The target is a HIT family protein from Aestuariimicrobium; the sequence used may be one domain of it. HIT proteins take their name from a histidine triad motif.

Target sequence: MSMEGCIFCRIVKGDVPAREVFRDDTAVAFLDLSPKSPGHTLVVPTTHTENLTSEPAGLALMADAVTTVARTITDRLGASGVTAQINSGAAAGQEVFHLHVHLIPRYQPGQSPRGGPDEMLTQLLGS

The binder is an 80-residue helical minibinder.

Starting binder sequence: SELERELEELREASRRAMRRNREEYERRRREEGDSEELREELRRKSNEIYIDFVIYMLAIEAGIDREKYSVESFENKFLQ

Structure prediction before any mutation:
Amino acid sequence: MSMEGCIFCRIVKGDVPAREVFRDDTAVAFLDLSPKSPGHTLVVPTTHTENLTSEPAGLALMADAVTTVARTITDRLGASGVTAQINSGAAAGQEVFHLHVHLIPRYQPGQSPRGGPDEMLTQLLGS
Amino acid sequence: SELERELEELREASRRAMRRNREEYERRRREEGDSEELREELRRKSNEIYIDFVIYMLAIEAGIDREKYSVESFENKFLQ
Repeated sequence: MSMEGCIFCRIVKGDVPAREVFRDDTAVAFLDLSPKSPGHTLVVPTTHTENLTSEPAGLALMADAVTTVARTITDRLGASGVTAQINSGAAAGQEVFHLHVHLIPRYQPGQSPRGGPDEMLTQLLGS
Repeated sequence: SELERELEELREASRRAMRRNREEYERRRREEGDSEELREELRRKSNEIYIDFVIYMLAIEAGIDREKYSVESFENKFLQ
């Protein structure tokens, strides 16, 4: 179900700009505007589902995309690890009610890439 | 830089607005019971905050309409 008032549905449709790092038929991934670390990325399913327990099961639909983006972060930003976090429901801190996985890069001291979101996007896209 | 400081202030204001919205929802849920109407208000307000946060980020980065798009005006809209 596509929700007219959902900001992430609008990003999926291309109606709202985002710094996209991945897109296919199942998912769109884009940089978080309030990153916890360089390269903090959100992965959202192209089908609107509100949270982890909603139908259809959005996490299953985009599982390959989540893995691909996490690998890209590791390979291209030099992250030593990636925290994958889902806040399902308001009580868990969910703020946008379209399912999304936070992929939060983790770096060894001194290994964090320099630069802002444009530099992160450039590195993640491979150019 | 001054731009980076302003953008970080906007991020903080957005986080506060979102937290306030969730807290108001939780308060009303405890007092009135959960309802589709209450959940829809939570979703509507969250989308409004996020959309404006995107617009303000872009405008501040571009230096466009600074009297209209400022951290103060964002705070006045969502935190007053």

All structures and binding outcomes described here are computed, not measured.

The site on the target combines helical residues, among them I7, F8 and A90, with loop residues that include G5, R19, L33, S34, E50, E95, V96 and F97. It therefore offers greasy surface, exposed backbone and charges of both signs. Two binder helices cover it in the starting model. From helix 1, R11 hydrogen-bonds to the backbone of target L33, M18 and R22 meet target E95, and Y25 rests on target A90. From helix 2, L42, R43, S46, N47, Y50, I51, F53, V54 and E61 supply the remaining contacts. Each mutant below is compared with the parent sequence, meaning the best design at that point.

### Mutant 1: position 61

E to R at position 61 on the binder: predicted binding is down vs. the parent sequence. In the parent sequence, E61 on helix 2 forms a salt bridge with target R19. The model does not place R61 with confidence. A likely reason is charge: arginine facing arginine replaces an attraction with a repulsion. E61 is retained.

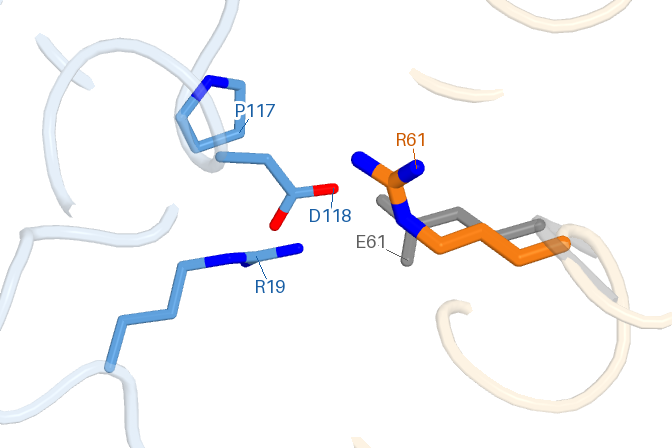
Close-up of E to R at position 61, with the old side chain gray, the new one orange and target residues R19, P117 and D118 blue. These views use one predicted model apiece and draw its polar contacts as dashes; only those that persist from model to model count as bonds in the text.

### Mutant 2: position 53

When F to K at position 53 is modeled, the complex with the target is predicted to be unaffected. F53, on helix 2, lies against target L33. K53 keeps that contact and adds a hydrogen bond to target S34, while binder residues Y50 and M57 also come to touch L33. These gains may offset the lost aromatic ring. The parent sequence keeps F53.

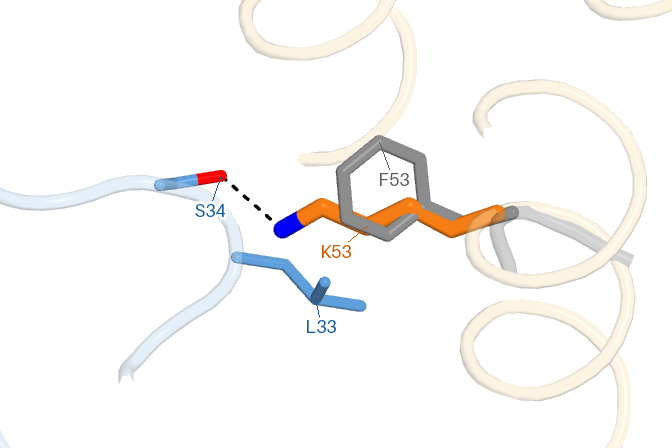
Close-up of F to K at position 53, with target residues L33 and S34.

### Mutant 3: position 22

The R to L mutation at position 22 compromises predicted affinity for the target. R22, on helix 1, touches target G93 and forms a salt bridge with target E95. L22 leans on target A90 instead. The new contact is hydrophobic, but leucine cannot pair with the glutamate's charge, which probably accounts for the loss. R22 stays.

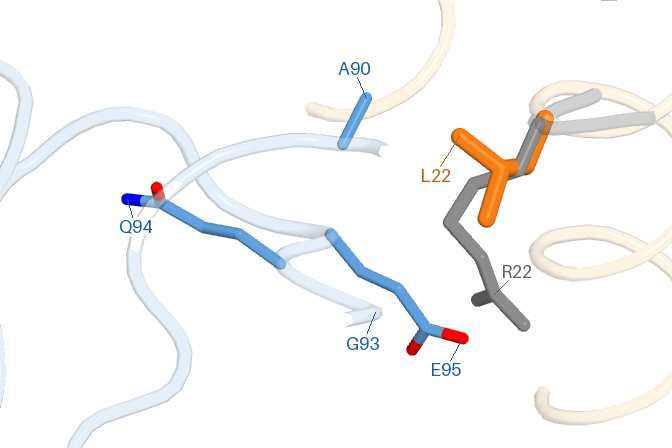
Close-up of R to L at position 22, with target residues A90, G93, Q94 and E95.

### Mutant 4: position 25

Carrying Y to Q at position 25, the binder is, in relation to the parent sequence, severely impaired in predicted binding. Y25 sits on helix 1 with its ring against target A90. Q25 has no reliably modeled placement. Glutamine is polar and lacks a ring, so it is probably a poorer partner for the alanine. Y25 is kept.

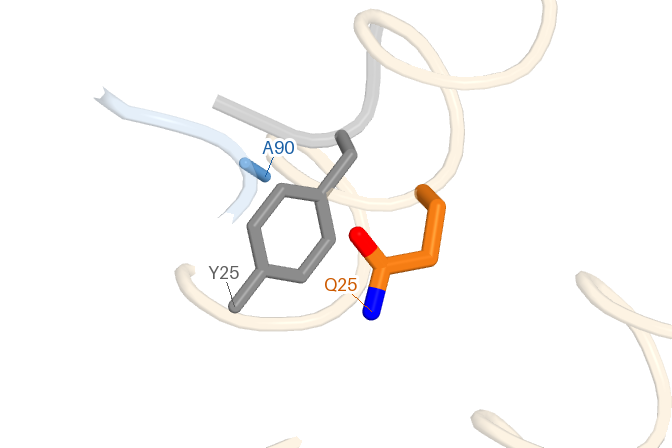
Close-up of Y to Q at position 25, with target residue A90.

### Mutant 5: position 53

F to W at position 53 on the binder: predicted binding is far down vs. the parent sequence. F53 again starts from its contact with target L33, but this time the replacement is a larger aromatic, and the model cannot settle its position. Since lysine is tolerated here, the trouble is more likely tryptophan's bulk than any strict need for phenylalanine. F53 remains.

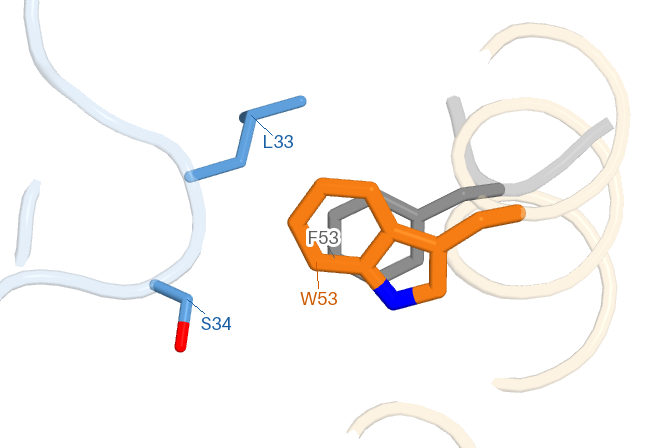
Close-up of F to W at position 53, with target residues L33 and S34.

### Mutant 6: position 51

When I to E at position 51 is modeled, the complex with the target is predicted to be stabilized. I51, in the middle of helix 2, rests on target I7. E51 holds on to that contact and gains a salt bridge with target R10. The opposite charges offer a simple explanation for the improvement. The mutation is carried forward, and E51 joins the parent sequence.

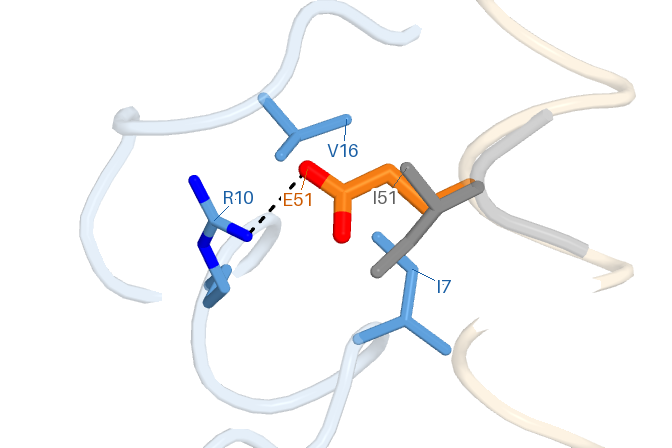
Close-up of I to E at position 51, with target residues I7, R10 and V16.

### Mutant 7: position 51

The E to W mutation at position 51 strongly compromises predicted affinity for the target. W51 touches target I7, R10 and V16, a wider set of neighbors than E51 has, but the salt bridge with R10 is gone. Elsewhere, binder R22 leaves target A90 and binder N47 loses its hydrogen bond to the backbone of target I7. The lost charge pairing probably contributes, since tryptophan is uncharged. E51 stays.

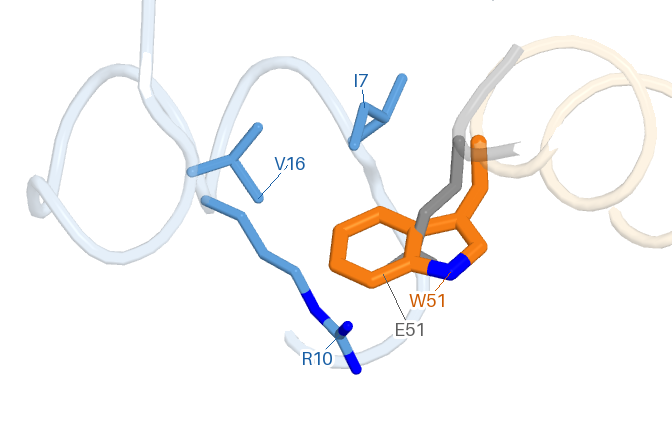
Close-up of E to W at position 51, with target residues I7, R10 and V16.

### Mutant 8: position 42

Carrying L to M at position 42, the binder is, in relation to the parent sequence, improved in predicted binding. L42, near the start of helix 2, lies against target F97; M42 contacts target A90 instead. Binder N47 now hydrogen-bonds to the backbone of target F97 rather than that of I7, and V54 reaches I7. In exchange, R22 loses A90 and S46 loses F97. With so many shifts, the contacts do not single out a cause. M42 is carried forward.

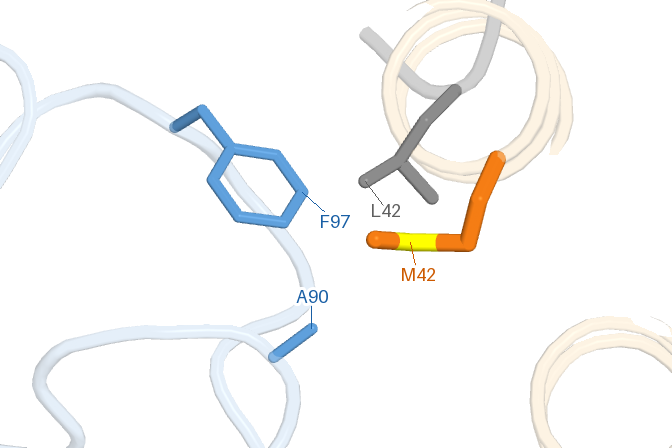
Close-up of L to M at position 42, with target residues A90 and F97.

### Mutant 9: position 51

E to I at position 51 on the binder: predicted binding is far down vs. the parent sequence. This restores the starting residue, now alongside M42. E51 pairs with target R10, whereas I51 is not confidently placed. Isoleucine has no charge to offer the arginine, a probable reason for the drop. E51 is retained.

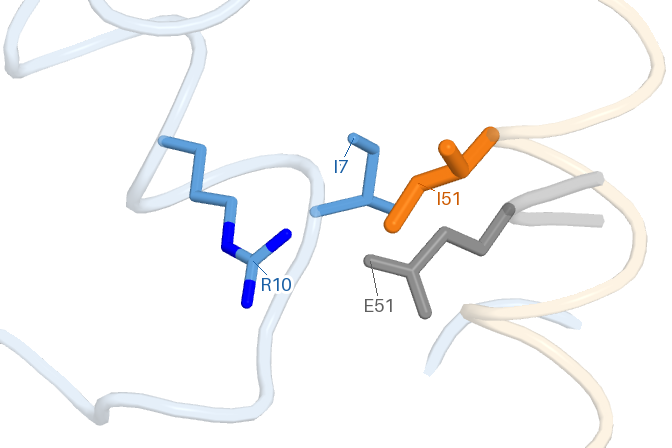
Close-up of E to I at position 51, with target residues I7 and R10.

### Mutant 10: position 18

When M to Q at position 18 is modeled, the complex with the target is predicted to be stabilized. M18, on helix 1, sits against target E95, and Q18 does the same. Binder N47 also gains contact with target F97. A polar side chain plausibly suits a glutamate neighbor better than a greasy one does. Q18 is carried forward.

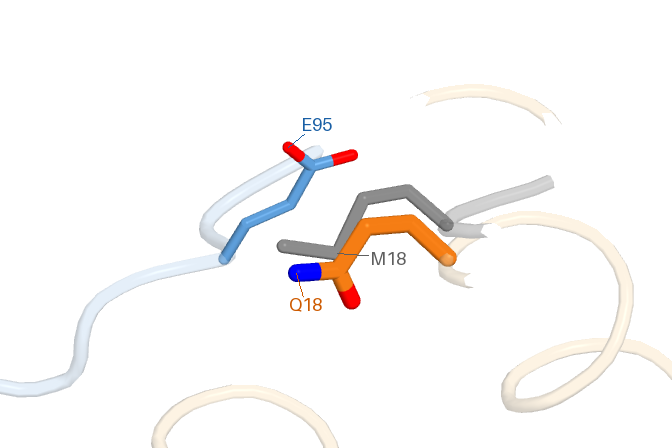
Close-up of M to Q at position 18, with target residue E95.

### Mutant 11: position 18

The Q to H mutation at position 18 compromises predicted affinity for the target. H18 touches target E95 just as Q18 does, and no other contact is seen to change. The contacts therefore leave the loss unexplained; polarity alone is evidently not enough at this position. Q18 stays.

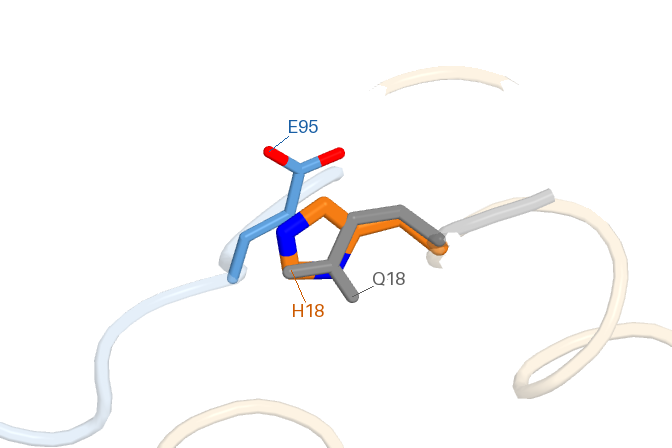
Close-up of Q to H at position 18, with target residue E95.

### Mutant 12: position 61

Carrying E to N at position 61, the binder is, in relation to the parent sequence, severely impaired in predicted binding. E61 is still paired with target R19, and N61 has no dependable modeled position. Asparagine is polar but neutral, so the salt bridge cannot form, which probably matters here. E61 is kept.

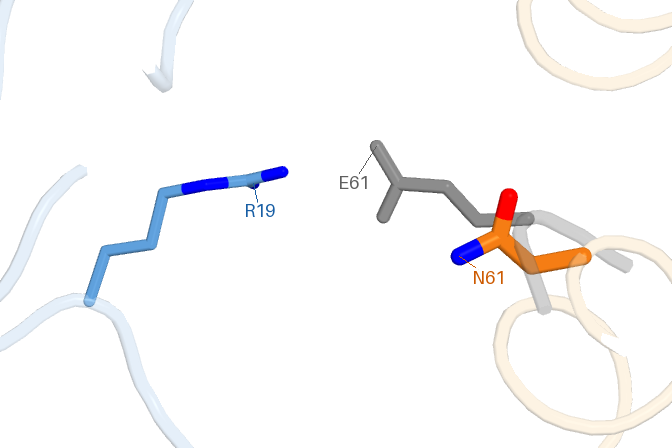
Close-up of E to N at position 61, with target residue R19.

### Mutant 13: position 22

R to I at position 22 on the binder: predicted binding is far down vs. the parent sequence. The salt bridge from R22 to target E95 disappears, and I22 rests on target A90. Binder M42 gains target F97 and R43 touches E50, but N47 loses both its contacts with F97 and V54 loses I7. As with leucine, the missing positive charge is a likely factor. R22 remains.

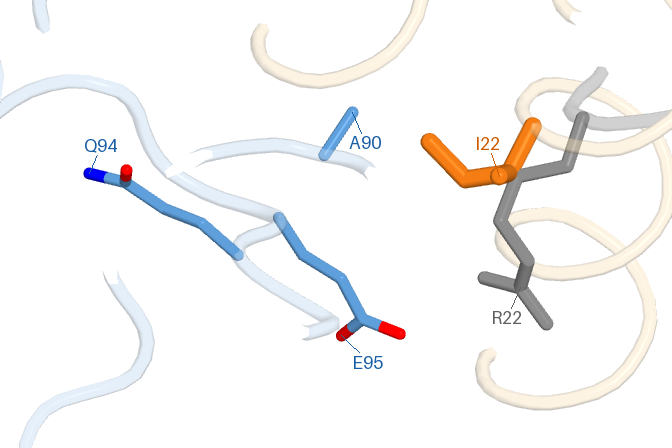
Close-up of R to I at position 22, with target residues A90, Q94 and E95.

### Mutant 14: position 50

When Y to D at position 50 is modeled, the complex with the target is predicted to be strongly destabilized. Y50, on helix 2, spreads over target I7, F8 and V96. D50 cannot be placed with confidence. A small, charged side chain is probably a poor substitute for an aromatic ring among hydrophobic neighbors. Y50 stays.

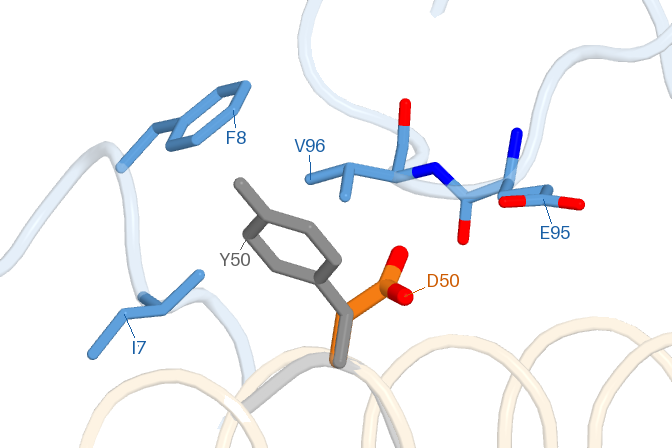
Y to D at position 50, with the variant laid onto the earlier design's pose and target residues I7, F8, E95 and V96 shown.

### Mutant 15: position 46

The S to A mutation at position 46 compromises predicted affinity for the target. S46, on helix 2, hydrogen-bonds to the backbone of target E95. A46 makes only slight contact with E95 and F97, and the salt bridge between binder R43 and target E50 is also lost. Alanine has no hydroxyl, so the missing hydrogen bond is a reasonable explanation, perhaps along with the R43 change. S46 is retained.

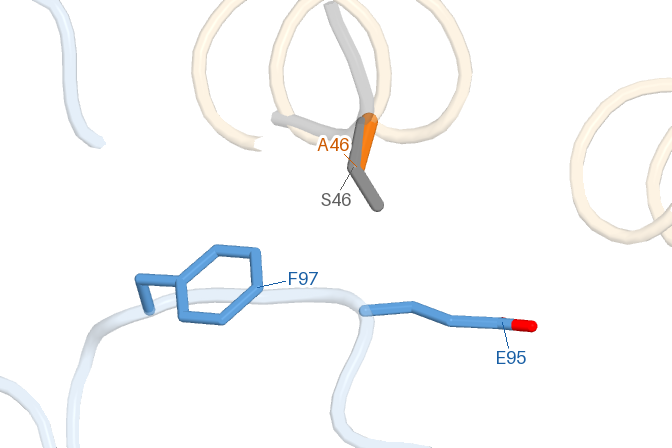
Close-up of S to A at position 46, with target residues E95 and F97.

### Mutant 16: position 57

Carrying M to Y at position 57, the binder is, in relation to the parent sequence, improved in predicted binding. M57, on helix 2, lies against target L33, and Y57 keeps the same partner. The tyrosine ring may cover the leucine more fully, though the contacts alone do not show this. Y57 is carried forward.

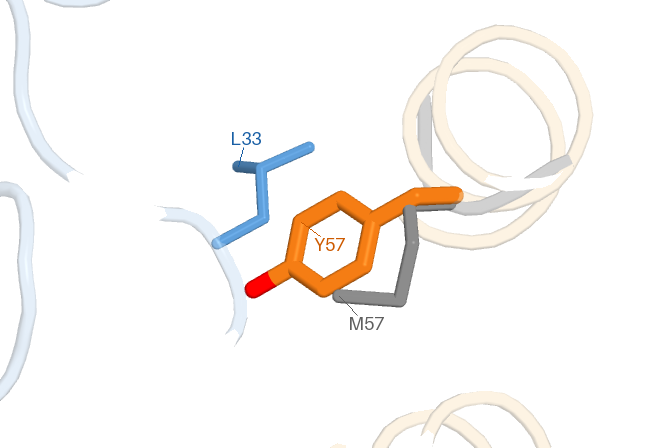
Close-up of M to Y at position 57, with target residue L33.

### Final sequence

The overall best is the last parent sequence, which carries Q18, M42, E51 and Y57. It is predicted to bind far better than the starting design, and its interface is modeled with confidence.

Final binder sequence: SELERELEELREASRRAQRRNREEYERRRREEGDSEELREEMRRKSNEIYEDFVIYYLAIEAGIDREKYSVESFENKFLQ

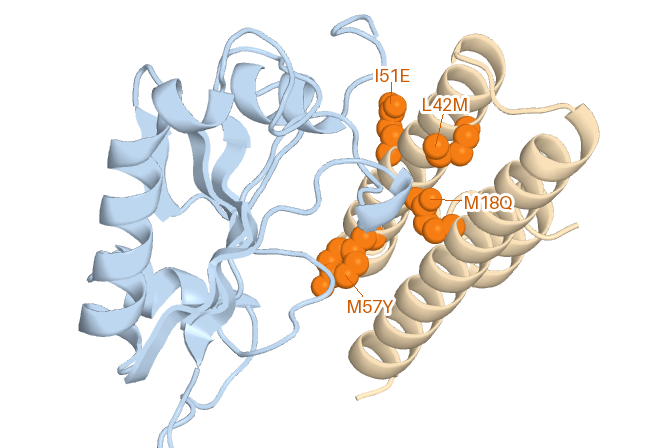
The whole final complex, with the target pale blue, the binder pale orange and the side chains that differ from the start shown as orange spheres.

### What this target wants from a binder

The predictions favor charge pairing around the rim of the site. Position 61 needs a glutamate for target R19, as both arginine and asparagine lose ground. Position 51 also favors glutamate, facing target R10, over isoleucine or tryptophan. Position 22 favors arginine for target E95, since leucine and isoleucine both do worse despite reaching A90.

Between these charges, aromatic side chains suit the greasy surface. Y50 covers target I7, F8 and V96, and Y25 is favored over glutamine, the only alternative tried. Against target L33, tyrosine is preferred to methionine at position 57, while position 53 accepts phenylalanine or lysine but not tryptophan.

Smaller preferences complete the picture. S46 is worth keeping for its hydrogen bond to the backbone of E95. Glutamine is the best of the three residues tried at position 18, and methionine beats leucine at position 42, though the contacts do not fully explain either choice. R11, R43 and N47 also make polar contacts in the final model, but no mutation tests them directly.

What to avoid, on these predictions, is removing or reversing a paired charge, putting a small acidic residue in the hydrophobic patch at position 50, or assuming that more contact means better binding: W51 touches more of the target than E51 and is still predicted to bind far worse.